# Mutating a nanobody against a Brevibacillus PH domain-containing protein

The target, a PH domain-containing protein from Brevibacillus, or possibly one domain of it: MTKKLSREEIIDTIDKILLAEGTDEEEDLWLEQLSISVPYYQEIYRIIATSTEDLTAEEILDKAKANHKPIIL

The starting nanobody: QLQLVESGGGLVQAGGSLRLSCTASGSANDMGWFRQGPGKEREFVAYIFKNGGMKYYADSVKGRFTISRDNAKNTLYLQMNSLKSEDTAVYYCAAAVFSRGIHKNVWGKGTRVTVSS

Here is the predicted structure of the unmutated complex.
């Protein structure tokens, strides 16, 4: 079983994805690790793809978490 | 600084096709297309990640538009088929820049697409 990542490790993984220096196999592994650790991981990719703002990996993660939740919370 | 130049916009009849191009002045990471219609906010159209070629499309264009890129030419493409009047907009090329831990977009000046009925 792939290890569930800590918050710091999740942020580092997003940094790696943003740098785009991985092989196809590395990118698949990072996606898998992210999907196990972050239930809303698809929102992370959506924010990367759709955002018009300047964002750090931490801000991307926090924005994805906020967007995943209902407006009330 | 990275610069983006779009081309391929124009006037086309509904049901027609257009191909947009965007040439970057240097190597870029992820790239995408956004558009802004009359009286609307800029909206996401399509995005392609540099590695693995993973692609994302807005629901309104899925199945009709195809994004692709040629990394050797630093060029991004958008093939637009089955065009509708609602696709009328200025289309903007975006390229991701990752510097000092910040993900941000560089934007082109846009190319106008008008779909007539």
């Amino acid at each position: 079983m792939t290890k569930k990542l800590s918050r710091e490790e999740i942020i580092d993984t997003i940094d790696k994805i943003l740098l785009a220096e991985g092989t196809d196999e590395e990118e698949d592994l990072w996606l898998e690790q992210l999907s196990i650790s972050v239930p809303y991981y698809q929102e992370i990719y959506r924010i990367i793809a759709t955002s018009t703002e300047d964002l750090t990996a931490e801000e991307i993660l926090d924005k994805a978490k906020a967007n995943h939740k209902p407006i009330i919370l | 600084q990275l610069q983006l130049v779009e081309s391929g916009g124009g006037l086309v009849q509904a049901g027609g096709s257009l191909r947009l191009s965007c040439t970057a002045s240097g190597s870029a990471n992820d790239m995408g297309w956004f558009r802004q219609g009359p009286g609307k906010e800029r909206e996401f159209v399509a995005y392609i990640f540099k590695n693995g070629g993973m692609k994302y499309y807005a629901d309104s264009v899925k199945g009709r538009f195809t994004i692709s890129r040629d990394n050797a030419k630093n060029t991004l493409y958008l093939q637009m088929n089955s065009l509708k009047s609602e696709d009328t907009a200025v289309y903007y090329c975006a390229a991701a820049v990752f510097s000092r831990g910040i993900h941000k977009n560089v934007w082109g000046k846009g190319t106008r697409v008008t779909v007539s009925s």

Numbering is sequential along each chain, rather than by an antibody scheme. The site spans helices and loops. The nanobody's second binding loop, CDR2, and nearby framework meet target E27, Y45, I48, A49, T50 and T52. Its third, CDR3, lies against helical target residues D15, L18, L19 and I48 and follows the loop from S51 to L55.

All structures here, like all gains, losses and neutral effects, are computed rather than measured. Each design is compared with its parent, the best design up to that point.

## N105E

N105E, at the end of CDR3, is expected to reduce affinity. The asparagine hydrogen-bonds to the backbone of target S51, whereas the mutant cannot be placed reliably. Glutamate may suffer from lacking a side-chain hydrogen-bond donor, or from bringing negative charge near target D54.

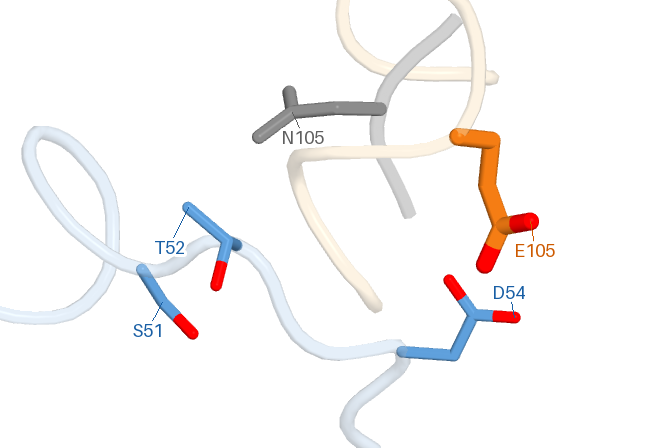
N105E overlaid on the parent's pose, with the old side chain gray, the new one orange, and target S51, T52 and D54 blue. Only one of the repeated predictions is pictured each time, with dashes for its possible hydrogen bonds; some don't hold up in repeat predictions, and the text doesn't count them.

## Y47F

At the edge of CDR2, Y47F scores about level with the parent and is not kept. Tyrosine rests against target A49. Its hydroxyl may be dispensable, but the mutant's binding geometry is uncertain, so this reading is tentative.

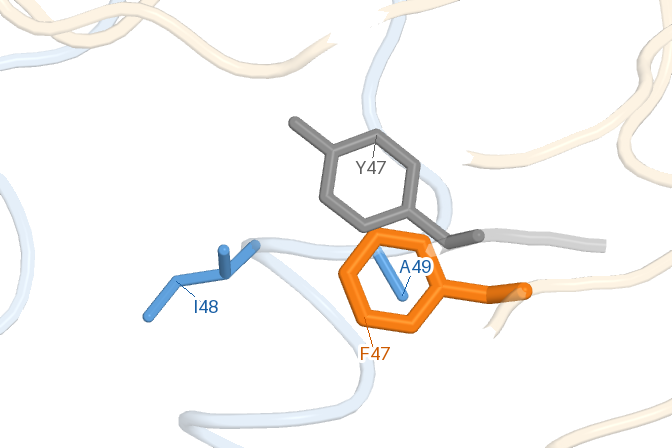
Y47F beside target I48 and A49.

## N51K

N51K, in CDR2, is expected to enhance affinity greatly. Asparagine touches and hydrogen-bonds to target E27. Lysine still lies against E27 but forms salt bridges with target D24 and D28. Its length and positive charge probably suit this acidic helix better than a short, neutral amide. This design becomes the parent.

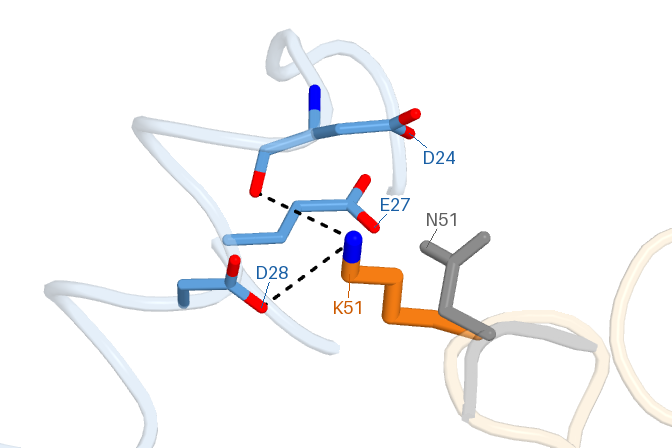
N51K near target D24, E27 and D28, with the old binder overlaid on the new pose.

## H103Y

The CDR3 mutation H103Y scores below the parent. Histidine contacts target L18, and its backbone hydrogen-bonds to that of target L55. Tyrosine retains both interactions and adds target I48, while binder F44 reaches target A49. The contacts therefore do not explain the loss.

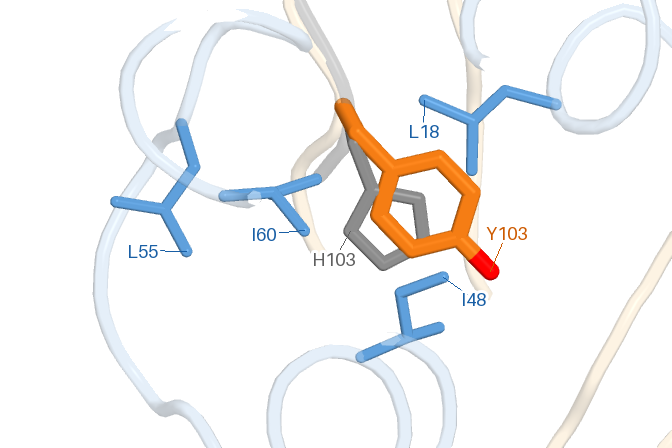
H103Y among target L18, I48, L55 and I60.

## N105I

Predicted affinity falls with N105I. Isoleucine cannot reproduce the hydrogen bond to the target S51 backbone and only grazes S51 and D54. Elsewhere, binder N29 meets target A20, and binder Y56 leaves target A49. Since acidic and hydrophobic replacements both do worse, the amide's hydrogen bond probably matters.

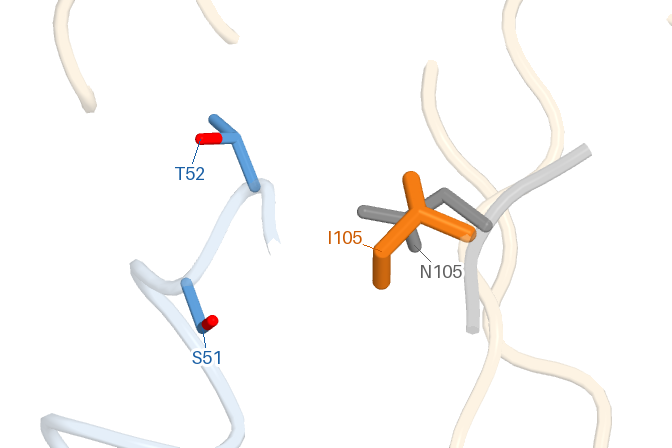
N105I next to target S51 and T52.

## F49M and F98L

Together, F49M in CDR2 and F98L in CDR3 score far below the parent. F49 normally lies against target Y45, I48 and A49, and F98 against target D15, L18 and L19. The mutant has no dependable modelled complex. Losing broad aromatic surfaces is a plausible cause, but this design cannot apportion the cost.

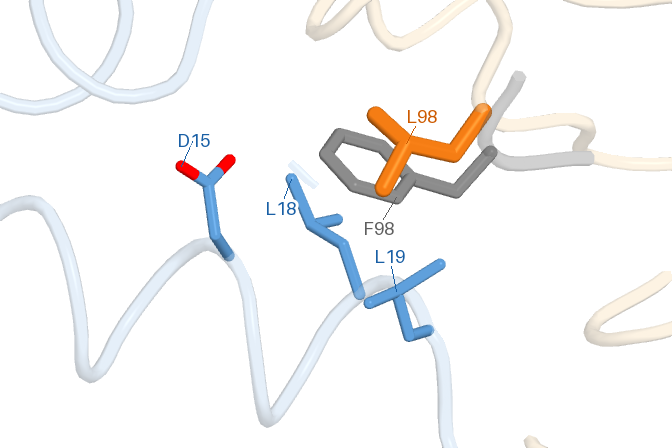
F98L facing target D15, L18 and L19.

## G52T and F98Y

Combining G52T in CDR2 with F98Y is expected to enhance affinity. Neither glycine nor threonine at 52 contacts the target consistently. Y98 preserves the ring's packing against target D15, L18 and L19 and adds a hydrogen bond to D15, while binder F44 gains target A49. Pairing a hydroxyl with a carboxylate is the likelier source of the gain, although T52 could influence loop shape. Both mutations are carried forward.

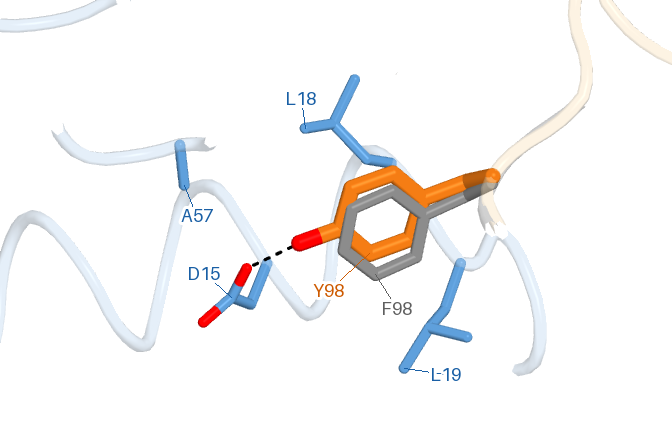
F98Y with target D15, L18, L19 and A57.

## I102L and H103G

The CDR3 pair I102L and H103G is expected to reduce affinity sharply. In the parent, I102 touches target D54, while H103 contacts target L18 and I48 and pairs its backbone with target L55. How the mutant sits is unclear. Glycine removes the ring and may loosen the loop, but leucine's different branching could also contribute.

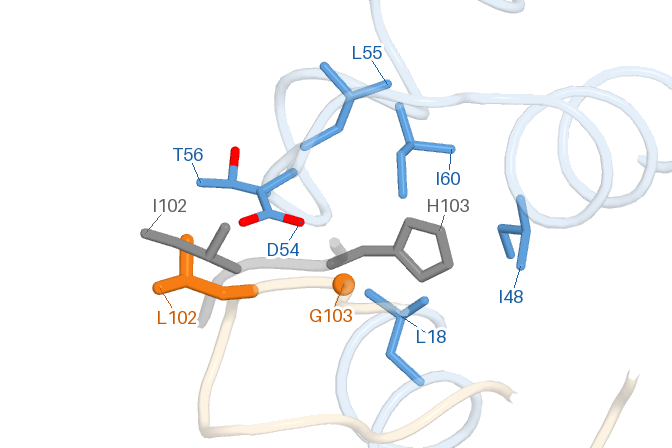
I102L and H103G amid target L18, I48, D54, L55, T56 and I60.

## K104H

K104H leaves predicted affinity essentially unchanged. Both residues lie against target D54, which suggests that this CDR3 contact does not depend on lysine's full positive charge. The parent keeps K104.

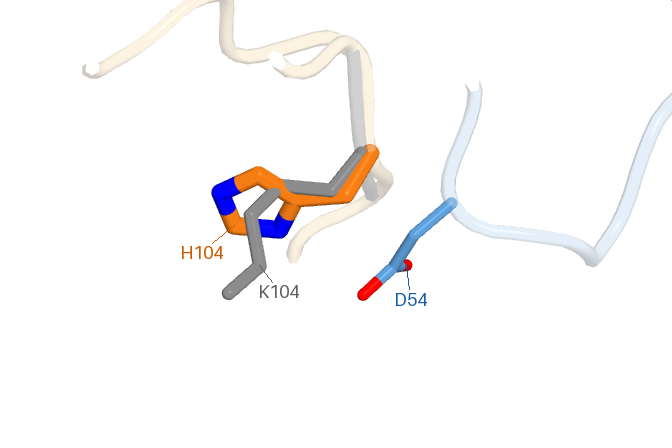
K104H alongside target D54.

## F49V

With F49V, the design scores far below the parent. Phenylalanine spans target Y45, I48 and A49, but valine makes no lasting contact, probably because it is too short. Other binder residues also lose partners: F44 leaves target A49, M54 leaves target Y45, and K51 loses a hydrogen bond to the target G22 backbone.

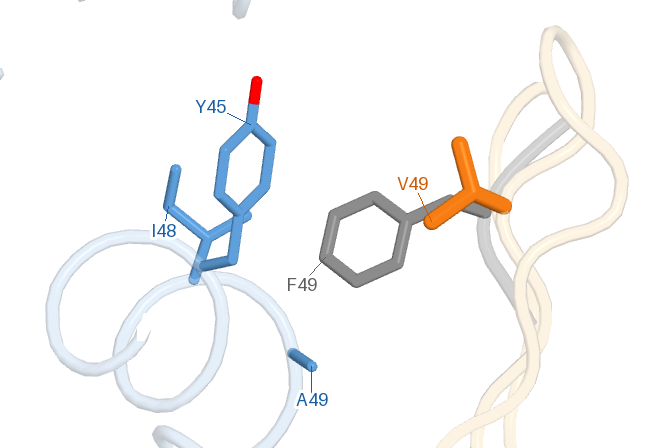
F49V opposite target Y45, I48 and A49.

## Y98F and G101F

Y98F with G101F, both in CDR3, is expected to reduce affinity. Position 98 keeps its packing but loses the hydrogen bond to target D15. Despite its bulk, F101 merely skims target L55, T56 and A57, as glycine does, along with D15. Binder F34 gains target S51, and K51 loses its bond to target G22. The result fits a useful Y98 hydroxyl without isolating its effect.

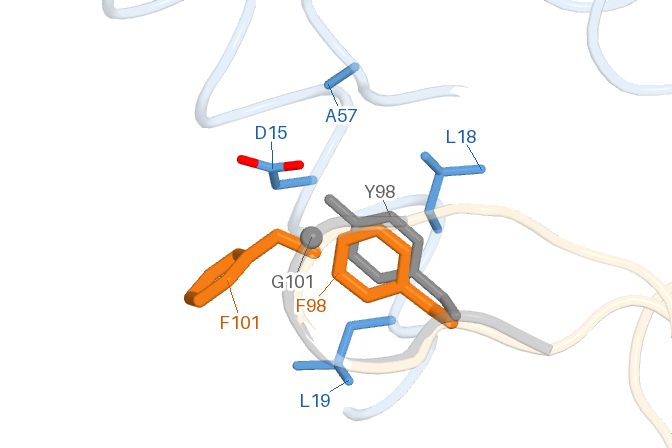
Y98F and G101F near target D15, L18, L19 and A57.

## M54W

M54W, in CDR2, scores above the parent. Methionine contacts target Y45, whereas tryptophan reaches both Y45 and target L31. The broad indole plausibly covers more of this hydrophobic surface, enough to outweigh the loss of binder K51's bond to the target G22 backbone. This design is the new parent.

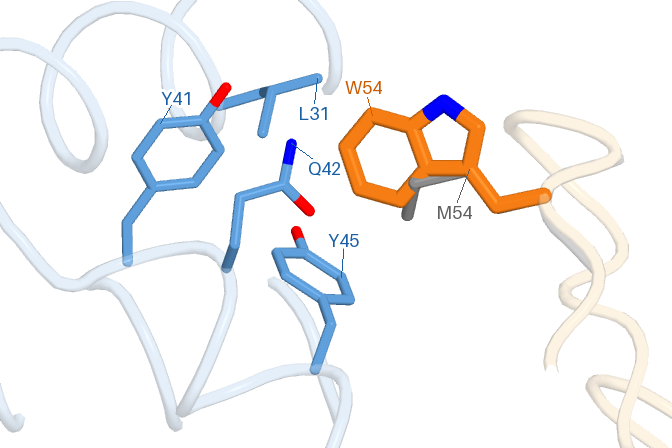
M54W with target L31, Y41, Q42 and Y45.

## Y47L

Y47L is expected to reduce affinity severely. Tyrosine sits against target A49, and no trustworthy arrangement emerges for the leucine mutant. Given the roughly neutral, if uncertain, result with phenylalanine, this position appears to need a flat ring more than hydrophobicity alone.

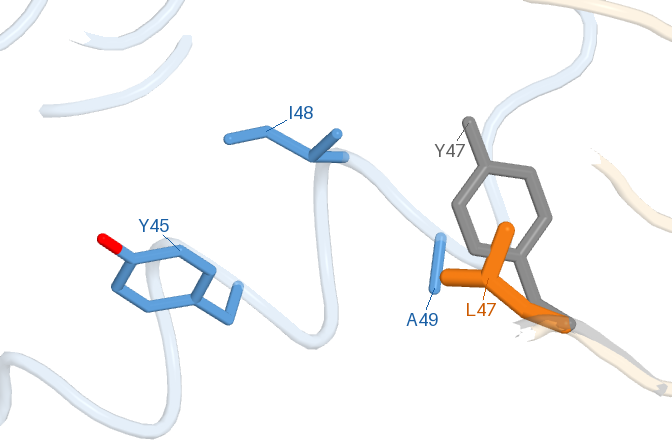
Y47L overlaid on the parent's pose, beside target Y45, I48 and A49.

## F49M

On its own, F49M scores far below the parent. Methionine holds target Y45 but gives up I48 and A49. Nearby, binder W54 loses target L31, binder Y56 shifts from target A49 to T50, and binder H103 trades packing against target I48 for a hydrogen bond to its backbone. As with valine, the changes spread, suggesting that the F49 ring supports the surrounding interface.

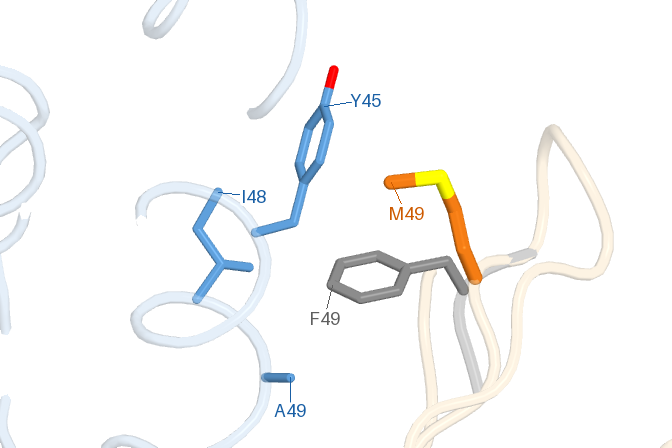
F49M facing target Y45, I48 and A49.

## Y98I

A large drop in predicted affinity follows Y98I. Isoleucine still meets target L18 and L19 but loses both packing and hydrogen bonding with D15. Target L31 also exchanges binder W54 for K51. Covering the leucines is apparently no substitute for tyrosine's reach and polar tip.

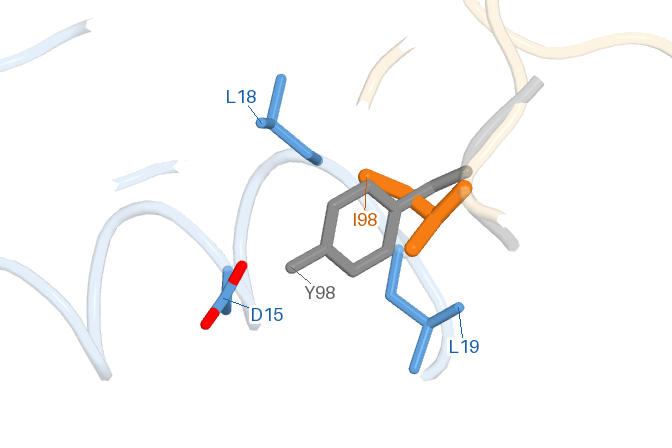
Y98I beside target D15, L18 and L19.

## G101E

G101E is expected to reduce affinity greatly. Like glycine, glutamate only brushes target L55, T56 and A57, so direct contacts offer no explanation. Repulsion from nearby target D15 is one possibility.

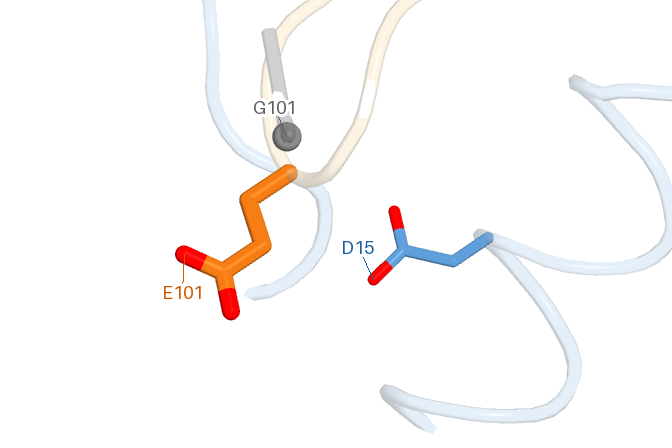
G101E and target D15.

## G101S

G101S scores on a par with the parent, which is retained. Serine has the same glancing contact as glycine with target L55, T56 and A57. A small, neutral side chain seems to be tolerated without adding anything.

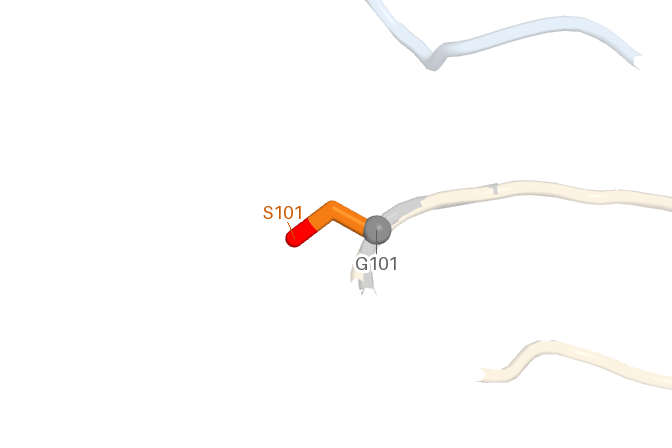
G101S, with no target residue near enough to be drawn.

## The resulting design

The best design carries N51K, G52T, M54W and F98Y. It scores far above the start, and its interface is predicted with confidence.

Its sequence is: QLQLVESGGGLVQAGGSLRLSCTASGSANDMGWFRQGPGKEREFVAYIFKKTGWKYYADSVKGRFTISRDNAKNTLYLQMNSLKSEDTAVYYCAAAVYSRGIHKNVWGKGTRVTVSS

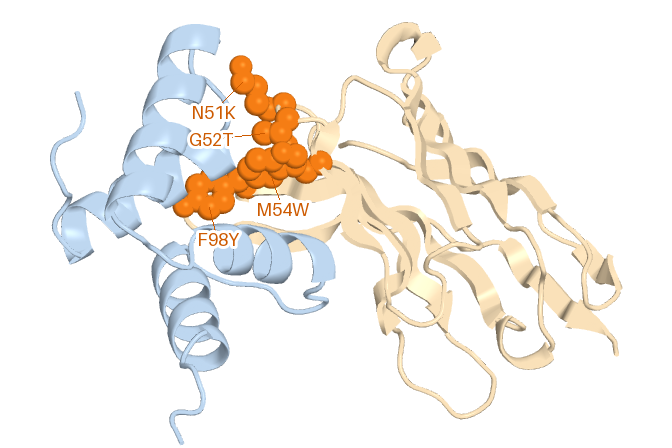
The whole complex, with the target pale blue, the binder pale orange, and side chains that differ from the start as orange spheres.

## What this target wants from a binder

The predictions favor aromatic side chains against the target helix bearing Y45, I48 and A49: phenylalanine at binder position 49, a ring at 47, and tryptophan at 54 to extend the coverage to target L31. They also favor lysine at binder 51, opposite target D24 and D28.

In CDR3, they favor tyrosine at 98, which covers target L18 and L19 while hydrogen-bonding to D15. Binder H103 and N105 are best retained along the target loop, where they bond to the backbones of L55 and S51, respectively. Binder F34, F44, Y56 and W107 also line the interface but are untested, and the separate effects of T52 and I102 are unresolved.

Binder position 104 accepts histidine, and 101 accepts serine. The predictions argue against aliphatic replacements for the rings at 47, 49 and 98, against tyrosine at 103 or isoleucine at 105, and against glutamate at 101 or 105, close to acidic target residues.